The target was a CBS domain-containing protein, possibly a single domain of it. The site was a mostly helical surface with adjoining loops, where aromatic and aliphatic side chains lay among charged ones. All structures and changes in binding described here were computed, not measured.

Target sequence: MTRVPITPLIRTQYLTLAPETPIRRATALLVESREAVAPVLHDDGQMVGLLTQKDCFRSALHASYYREWTGNVSDHMSRTVVFADANDDLIKLAEMFLAYPHRILPVCDAEQLVGLVHRSDILTELVRLG

Starting design, a 73-residue minibinder: SVLSPALQARLRRYFGKSKGFERYLDRLAAAPAAGESPQEVAEEAEEEEFEFEEEGDEELEFEILAEILEAVQ

Here is the predicted structure of the unmutated complex.
Amino acid sequence: MTRVPITPLIRTQYLTLAPETPIRRATALLVESREAVAPVLHDDGQMVGLLTQKDCFRSALHASYYREWTGNVSDHMSRTVVFADANDDLIKLAEMFLAYPHRILPVCDAEQLVGLVHRSDILTELVRLG
Amino acid sequence: SVLSPALQARLRRYFGKSKGFERYLDRLAAAPAAGESPQEVAEEAEEEEFEFEEEGDEELEFEILAEILEAVQ
Repeated sequence: MTRVPITPLIRTQYLTLAPETPIRRATALLVESREAVAPVLHDDGQMVGLLTQKDCFRSALHASYYREWTGNVSDHMSRTVVFADANDDLIKLAEMFLAYPHRILPVCDAEQLVGLVHRSDILTELVRLG
Repeated sequence: SVLSPALQARLRRYFGKSKGFERYLDRLAAAPAAGESPQEVAEEAEEEEFEFEEEGDEELEFEILAEILEAVQ
């Protein structure tokens, strides 16, 4: 079976955040952009975490009870990030989406973020090729 | 606390299938125990395990977030 590259499925336009961004602003950015996740990058471009809609929900509920937003992105983000390699094939990505409860995975090349892959795009491509 | 009863009902209806979420929200809504700060109550509630549904209406979730953003500056 010929390996099918994931390169055409990598989305390269998406929201990114800085670790020091206040969490309220980050939440507003995700809402305004309709992004369910945003990679968190240091100034040098290194991905250091991932902020998700779920992280924002927890922070927002806390703020609603205490009438204040506290902390920044780095206080709320996921630091253990599951990611794919740009050289992974379609089947590898399908296996990853079965193994983890994620709908969107960051894709890295030589440990540098190059984009995101959505489970729905992987599933659509699998159906197309079948 | 500042969540309206209507918003609380909306959250419970939407996330009702998520077993830990109702307990998490109830802990956040509960009055602090004597000598306990609101921050301590929130920290205890965050220790409750719950999982958001993988299948969700992202549009509705964003609408709820927008309501909270508007209510809390």

Every swap was made in the binder, and each variant was compared with the best design so far, the current lead.

## Variant 1: positions 8, 11 and 39

The swaps were glutamine 8 to methionine, leucine 11 to isoleucine and glutamine 39 to alanine. Gln8 had no steady contact, Leu11 grazed target Phe57 and Leu61, and Gln39 grazed target Tyr66. Adding them was predicted to tighten binding, and this became the current lead. Ile11 packed against target Leu61, while Met8 and Ala39 brushed target Tyr65 and His62, respectively. Closer hydrophobic packing may have helped, though no swap was tested alone.

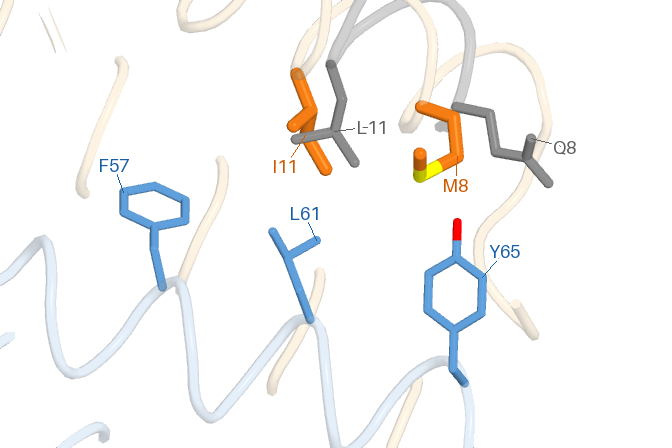
Leucine 11 to isoleucine and glutamine 8 to methionine by target Phe57, Leu61 and Tyr65, with old side chains gray, new ones orange and target residues blue. Here and below, any dashes link polar atoms that lie close in one sampled model; a bond that most other predictions lack is treated as absent in the text.

## Variant 2: positions 1 and 48

Serine 1 to glutamine came with glutamate 48 to aspartate. Ser1 hydrogen-bonded to target Ser64 and lay against target Tyr65; Glu48 had no steady partner. When these were modeled, the complex was essentially unaffected. Gln1 kept the packing without the hydrogen bond, suggesting that bond was dispensable.

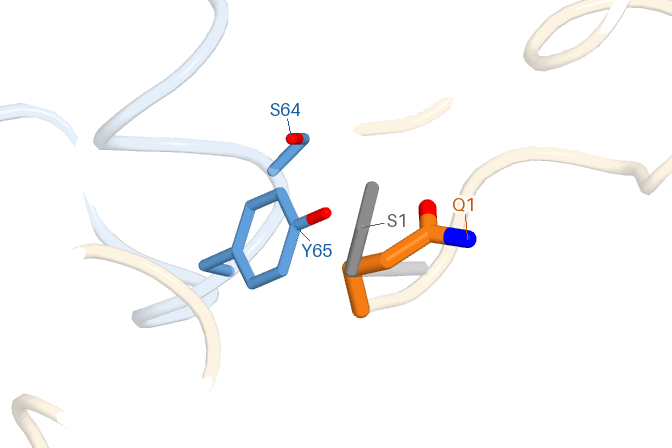
Serine 1 to glutamine by target Ser64 and Tyr65.

## Variant 3: positions 49 and 54

This variant combined glutamate 49 to aspartate and glutamate 54 to glutamine, neither in steady contact in the current lead. With both introduced, predicted binding was essentially unchanged. The replacements found no partners either, which probably explained the tolerance.

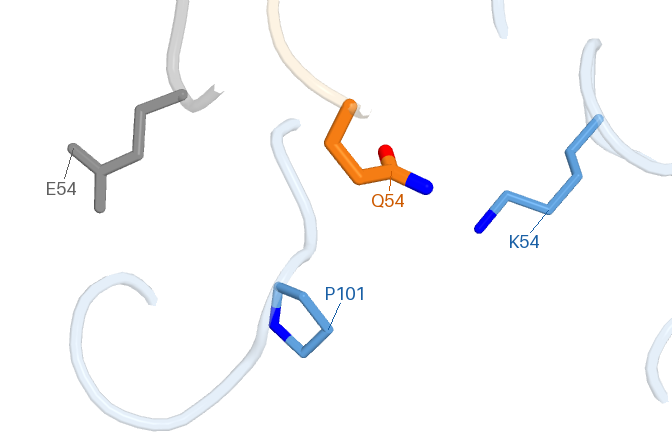
Glutamate 54 to glutamine by target Lys54 and Pro101, with the old binder overlaid on the new pose.

## Variant 4: positions 61 and 73

The swaps were glutamate 61 to aspartate and glutamine 73 to serine. Glu61, in helix 4, hydrogen-bonded to target Gln53 and packed against it and Phe57; Gln73 grazed target Arg24 and Trp69. Adding them was expected to weaken binding. Asp61 only brushed target Gln53, and Ser73 made no steady contact. Aspartate, one carbon shorter, probably lacked the reach.

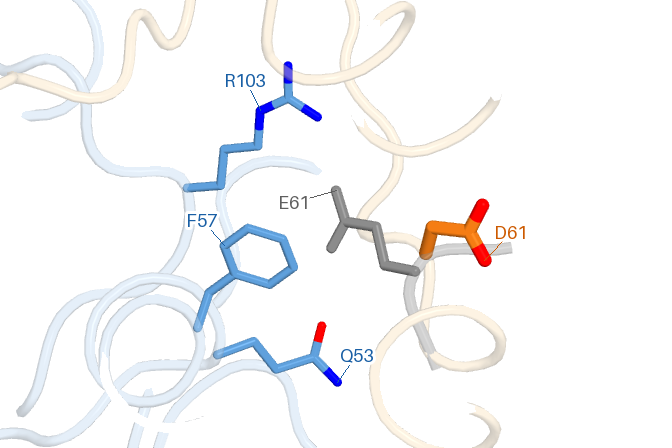
Glutamate 61 to aspartate by target Gln53, Phe57 and Arg103.

## Variant 5: positions 58 and 60

Glutamate 58 to aspartate accompanied leucine 60 to glutamate, both in helix 4. Glu58 formed a salt bridge with target Arg103; Leu60 had no steady contact. In the model the complex was stabilized, making this the current lead. Asp58 kept the bridge and added a backbone hydrogen bond with target Gln53, while Glu60 stayed unengaged. Here a shorter acid may have fitted more closely.

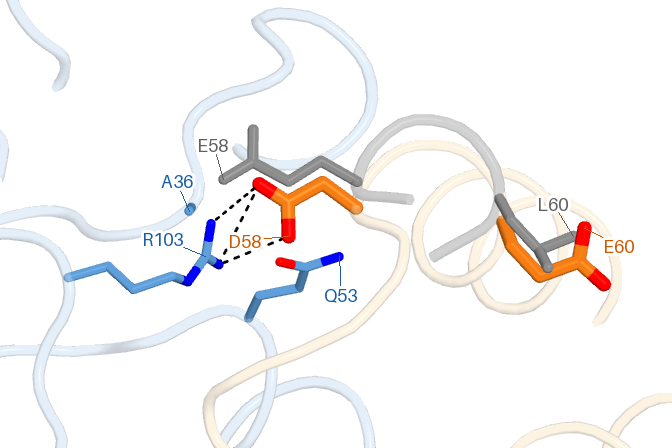
Glutamate 58 to aspartate and leucine 60 to glutamate, with target Ala36, Gln53 and Arg103.

## Variant 6: positions 3, 15 and 25

The swaps were leucine 3 to arginine, phenylalanine 15 to leucine and leucine 25 to isoleucine, at positions resting on target Ser64, Phe57 and Tyr65, respectively. Once they were introduced, predicted binding weakened. Leu15 and Ile25 kept those partners, but Arg3 only grazed target Tyr65 and Arg67, and binder Ser1 and Val2 lost hydrogen bonds to target Ser64. A loosened N-terminus was a plausible cause.

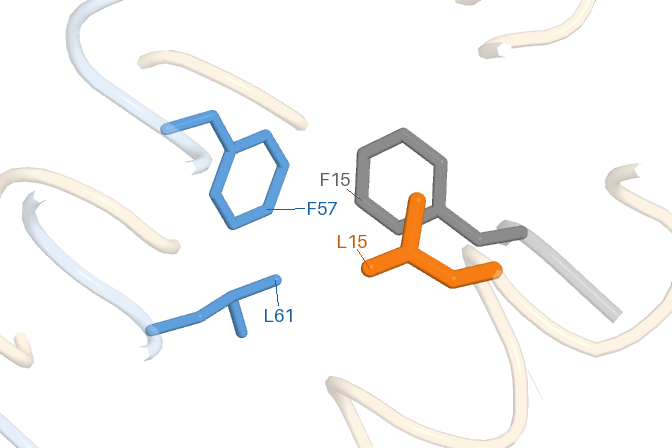
Phenylalanine 15 to leucine by target Phe57 and Leu61.

## Variant 7: positions 25, 45 and 61

This variant carried leucine 25 to tryptophan, alanine 45 to asparagine and glutamate 61 to histidine. Leu25 touched target Tyr65, Ala45 had no steady partner, and Glu61 now bonded with target Gln53 and Lys54. Adding these was predicted to make binding weaker. Trp25 traded target Tyr65 for Leu61, and His61 held target Gln53 but lost the Lys54 salt bridge. Either change could have contributed.

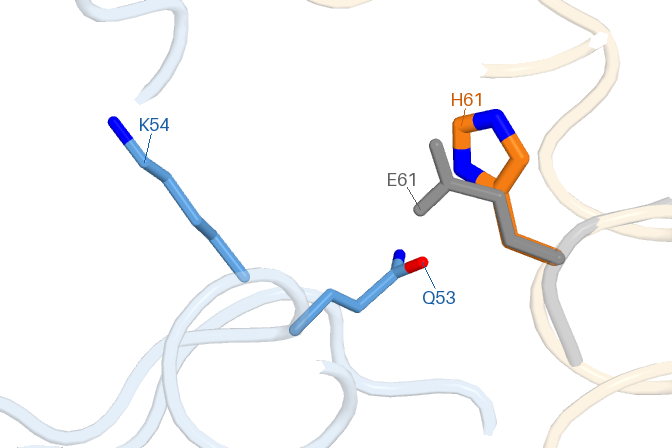
Glutamate 61 to histidine by target Gln53 and Lys54.

## Variant 8: positions 37, 61 and 64

The swaps were serine 37 to proline, glutamate 61 to methionine and isoleucine 64 to leucine. Ser37, in a loop, had no steady contact, Glu61 bonded with target Gln53 and Lys54, and Ile64 touched target Phe57. When they were modeled, the complex was stabilized, and this became the current lead. Pro37 packed on target Tyr66 and Met61 on target Gln53 and Phe57, while Leu64 lost contact. Binder Phe50 also settled against target Lys54, Phe57 and Arg58. Together, the nonpolar packing apparently outweighed the lost polar bonds.

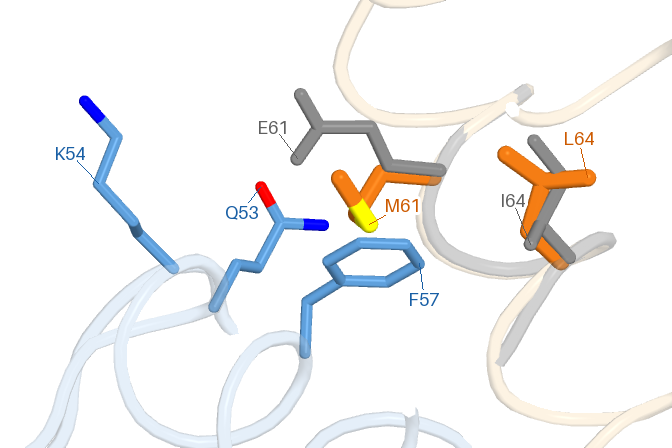
Glutamate 61 to methionine and isoleucine 64 to leucine by target Gln53, Lys54 and Phe57.

## Variant 9: positions 46, 62 and 68

Glutamate 46 to aspartate joined phenylalanine 62 to tryptophan and isoleucine 68 to leucine. Glu46 grazed target Arg58 and His62; Phe62 lay against target Val31, Arg34, Glu35 and Gln53; Ile68 touched target Phe57 and Ala60. With these introduced, computed binding weakened. Trp62 also reached target Leu30 and Ala36, and Leu68 added target Leu61, but binder Asp58 lost its hydrogen bond with target Gln53. The larger ring may have displaced its neighbors.

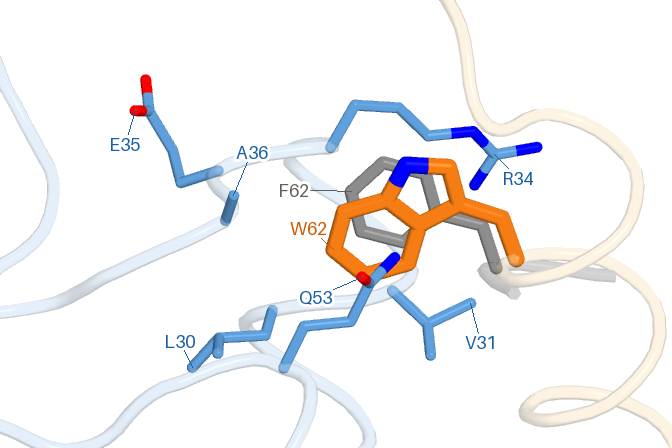
Phenylalanine 62 to tryptophan among target Leu30, Val31, Arg34, Glu35, Ala36 and Gln53.

## Variant 10: positions 25 and 36

The swaps were leucine 25 to glutamine and glutamate 36 to arginine. Leu25, in helix 2, now packed on target Leu61 and Tyr65; Glu36 had no steady contact. Adding them was expected to loosen binding. Gln25 merely brushed target Tyr65, and Arg36 found no partner. A polar amide probably suited this hydrophobic patch poorly.

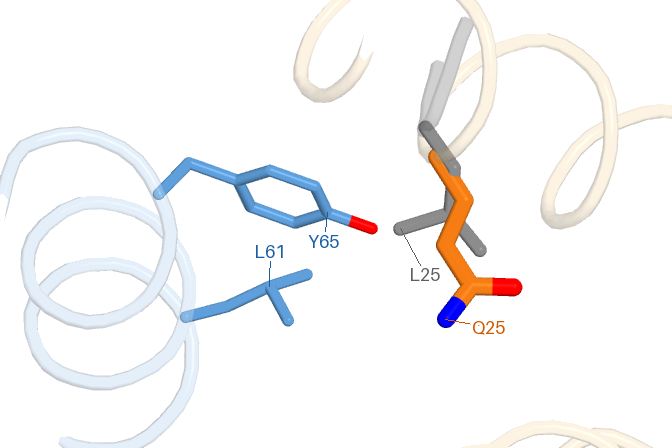
Leucine 25 to glutamine by target Leu61 and Tyr65.

## Variant 11: positions 25, 45 and 70

Leucine 25 to glutamine returned with alanine 45 to leucine and glutamate 70 to arginine. Only Leu25 had steady partners, target Leu61 and Tyr65. The modeled complex was destabilized. Gln25 hydrogen-bonded to target Tyr65, which apparently could not replace the lost packing.

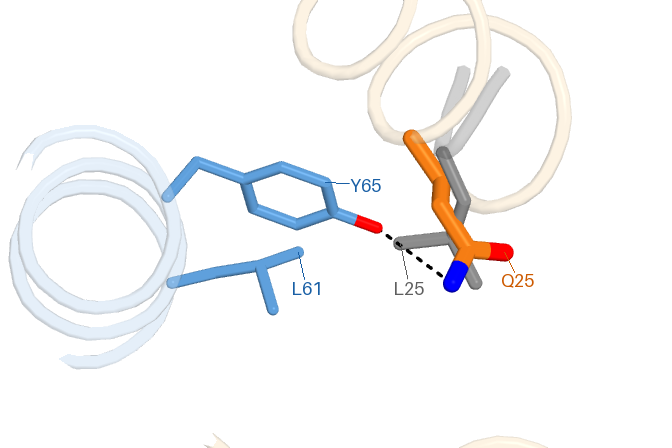
Leucine 25 to glutamine alongside target Leu61 and Tyr65.

## Variant 12: positions 36, 47 and 70

The swaps were glutamate 36 to arginine, glutamate 47 to alanine and glutamate 70 to arginine, none in steady contact. Their introduction left predicted binding about the same. The replacements also stayed off the target, so charge at these positions seemed to matter little.

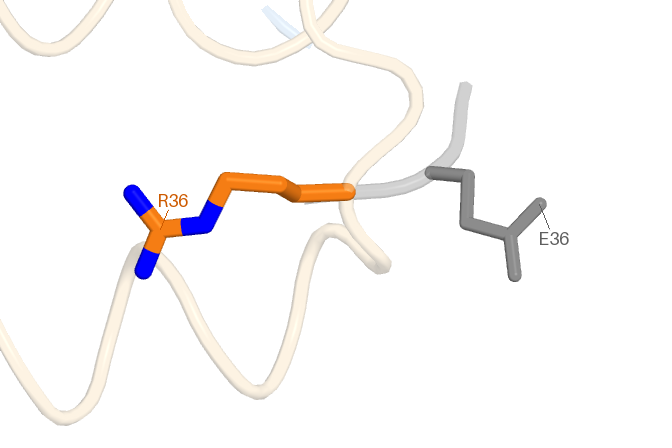
Glutamate 36 to arginine, with the old binder overlaid on the new pose and no target residue close enough to draw.

## Variant 13: positions 25, 36 and 70

This variant combined leucine 25 to glutamine, glutamate 36 to arginine and glutamate 70 to arginine. Leu25 covered target Leu61 and Tyr65; the glutamates had no steady partners. Adding these was predicted to weaken binding. Gln25 only grazed target Tyr65, and Arg36 target Tyr66. Since variant 12 tolerated both arginines, losing Leu25 was the likeliest cause.

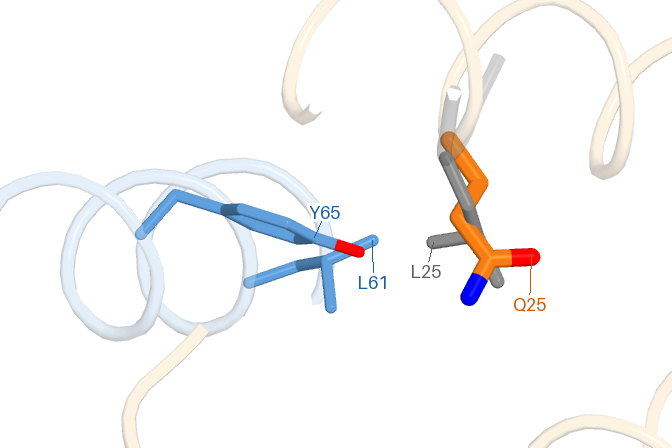
Leucine 25 to glutamine near target Leu61 and Tyr65.

## Variant 14: positions 22 and 36

Glutamate 22 to serine accompanied glutamate 36 to arginine; neither glutamate steadily touched the target. When they were modeled, the complex was destabilized. Ser22 stayed unengaged and Arg36 brushed target Tyr66. Small contact shifts elsewhere offered no clear explanation.

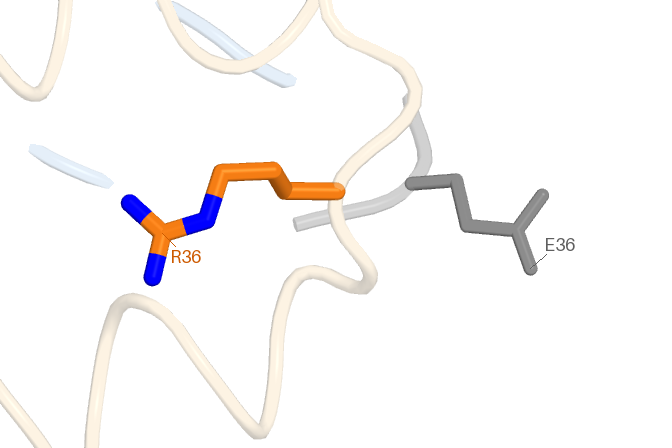
Glutamate 36 to arginine, old binder overlaid on the new pose, with no target residue within drawing range.

## Variant 15: positions 3, 25 and 51

The swaps were leucine 3 to arginine, leucine 25 to lysine and glutamate 51 to serine. Leu3 rested on target Ser64, Leu25 on target Leu61 and Tyr65, and Glu51 grazed target Lys54. With these introduced, predicted binding was greatly weakened. Arg3 only brushed target Tyr65, Lys25 and Ser51 lost contact, and the N-terminal hydrogen bonds to target Ser64 vanished. Replacing both packing leucines with charged residues probably compounded the damage.

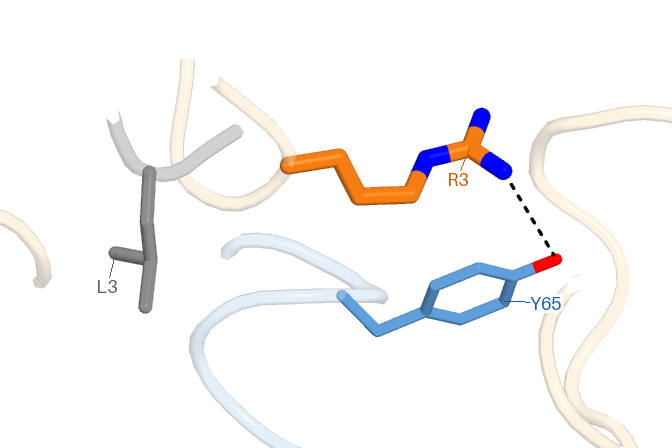
Leucine 3 to arginine by target Tyr65, with the old binder overlaid on the new pose.

## Variant 16: positions 3 and 68

Leucine 3 to glutamine came with isoleucine 68 to leucine. Leu3 touched target Ser64, and Ile68 target Phe57 and Ala60. Adding them was expected to make binding weaker. Gln3 hydrogen-bonded to target Ser64 and Leu68 kept its partners, but binder Ser1 lost its bond to target Ser64 and binder Asp58 left target Gln53. The contacts did not single out either swap.

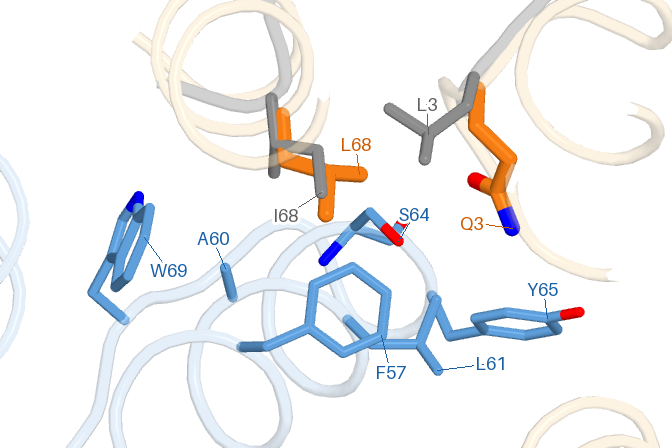
Isoleucine 68 to leucine and leucine 3 to glutamine, with target Phe57, Ala60, Leu61, Ser64, Tyr65 and Trp69.

## Variant 17: positions 46, 62 and 69

The swaps were glutamate 46 to methionine, phenylalanine 62 to tyrosine and leucine 69 to tyrosine. Glu46 grazed target Arg58 and His62; Phe62 touched target Val31, Arg34, Glu35 and Gln53; Leu69 met target Arg24, Thr27, Ala28 and Trp69. In the model the complex was destabilized. Tyr62 hydrogen-bonded to target Arg34 but left Glu35 and Gln53, while Tyr69 and binder Val72 lost backbone hydrogen bonds with target Arg24. The bulkier side chains may have unseated helix 4.

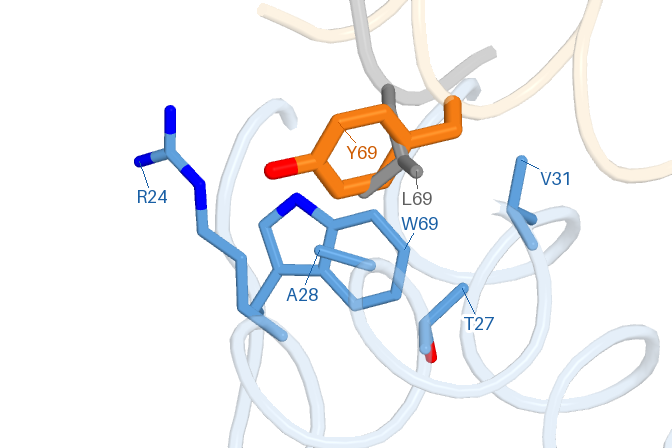
Leucine 69 to tyrosine by target Arg24, Thr27, Ala28, Val31 and Trp69.

## What the predictions favored

The best design was variant 8, which also carried the swaps of variants 1 and 5. It was predicted to bind far better than the start, with a confidently modeled interface.

Final design: SVLSPALMARIRRYFGKSKGFERYLDRLAAAPAAGEPPAEVAEEAEEEEFEFEEEGDDEEMFELLAEILEAVQ

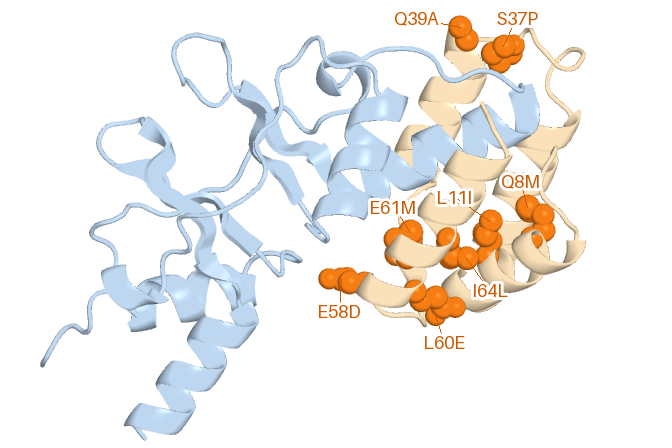
The final complex, with the target pale blue, the binder pale orange and side chains that differ from the start as orange spheres.

The predictions favored hydrophobic cover for target Phe57, Leu61, Tyr65 and Tyr66, supplied by binder Ile11, Phe15, Phe21, Tyr24, Leu25, Leu28, Pro37 and Phe50. Helix 4 carried the other side of the interface, with a long, flexible methionine at 61 and nonpolar Phe62, Leu65, Ile68 and Leu69, followed by Val72 against target Trp69. Acidic binder Asp58 and Glu59 paired with target Arg103 and Arg34, and Leu3 sat against target Ser64.

Although swaps always came in groups, the predictions argued against polar or charged replacements for binder Leu3, any tested replacement for Leu25, aspartate or histidine at 61, leucine at 68, and larger side chains at 62 and 69. In these models, the target favored close nonpolar packing flanked by acids that met its arginines.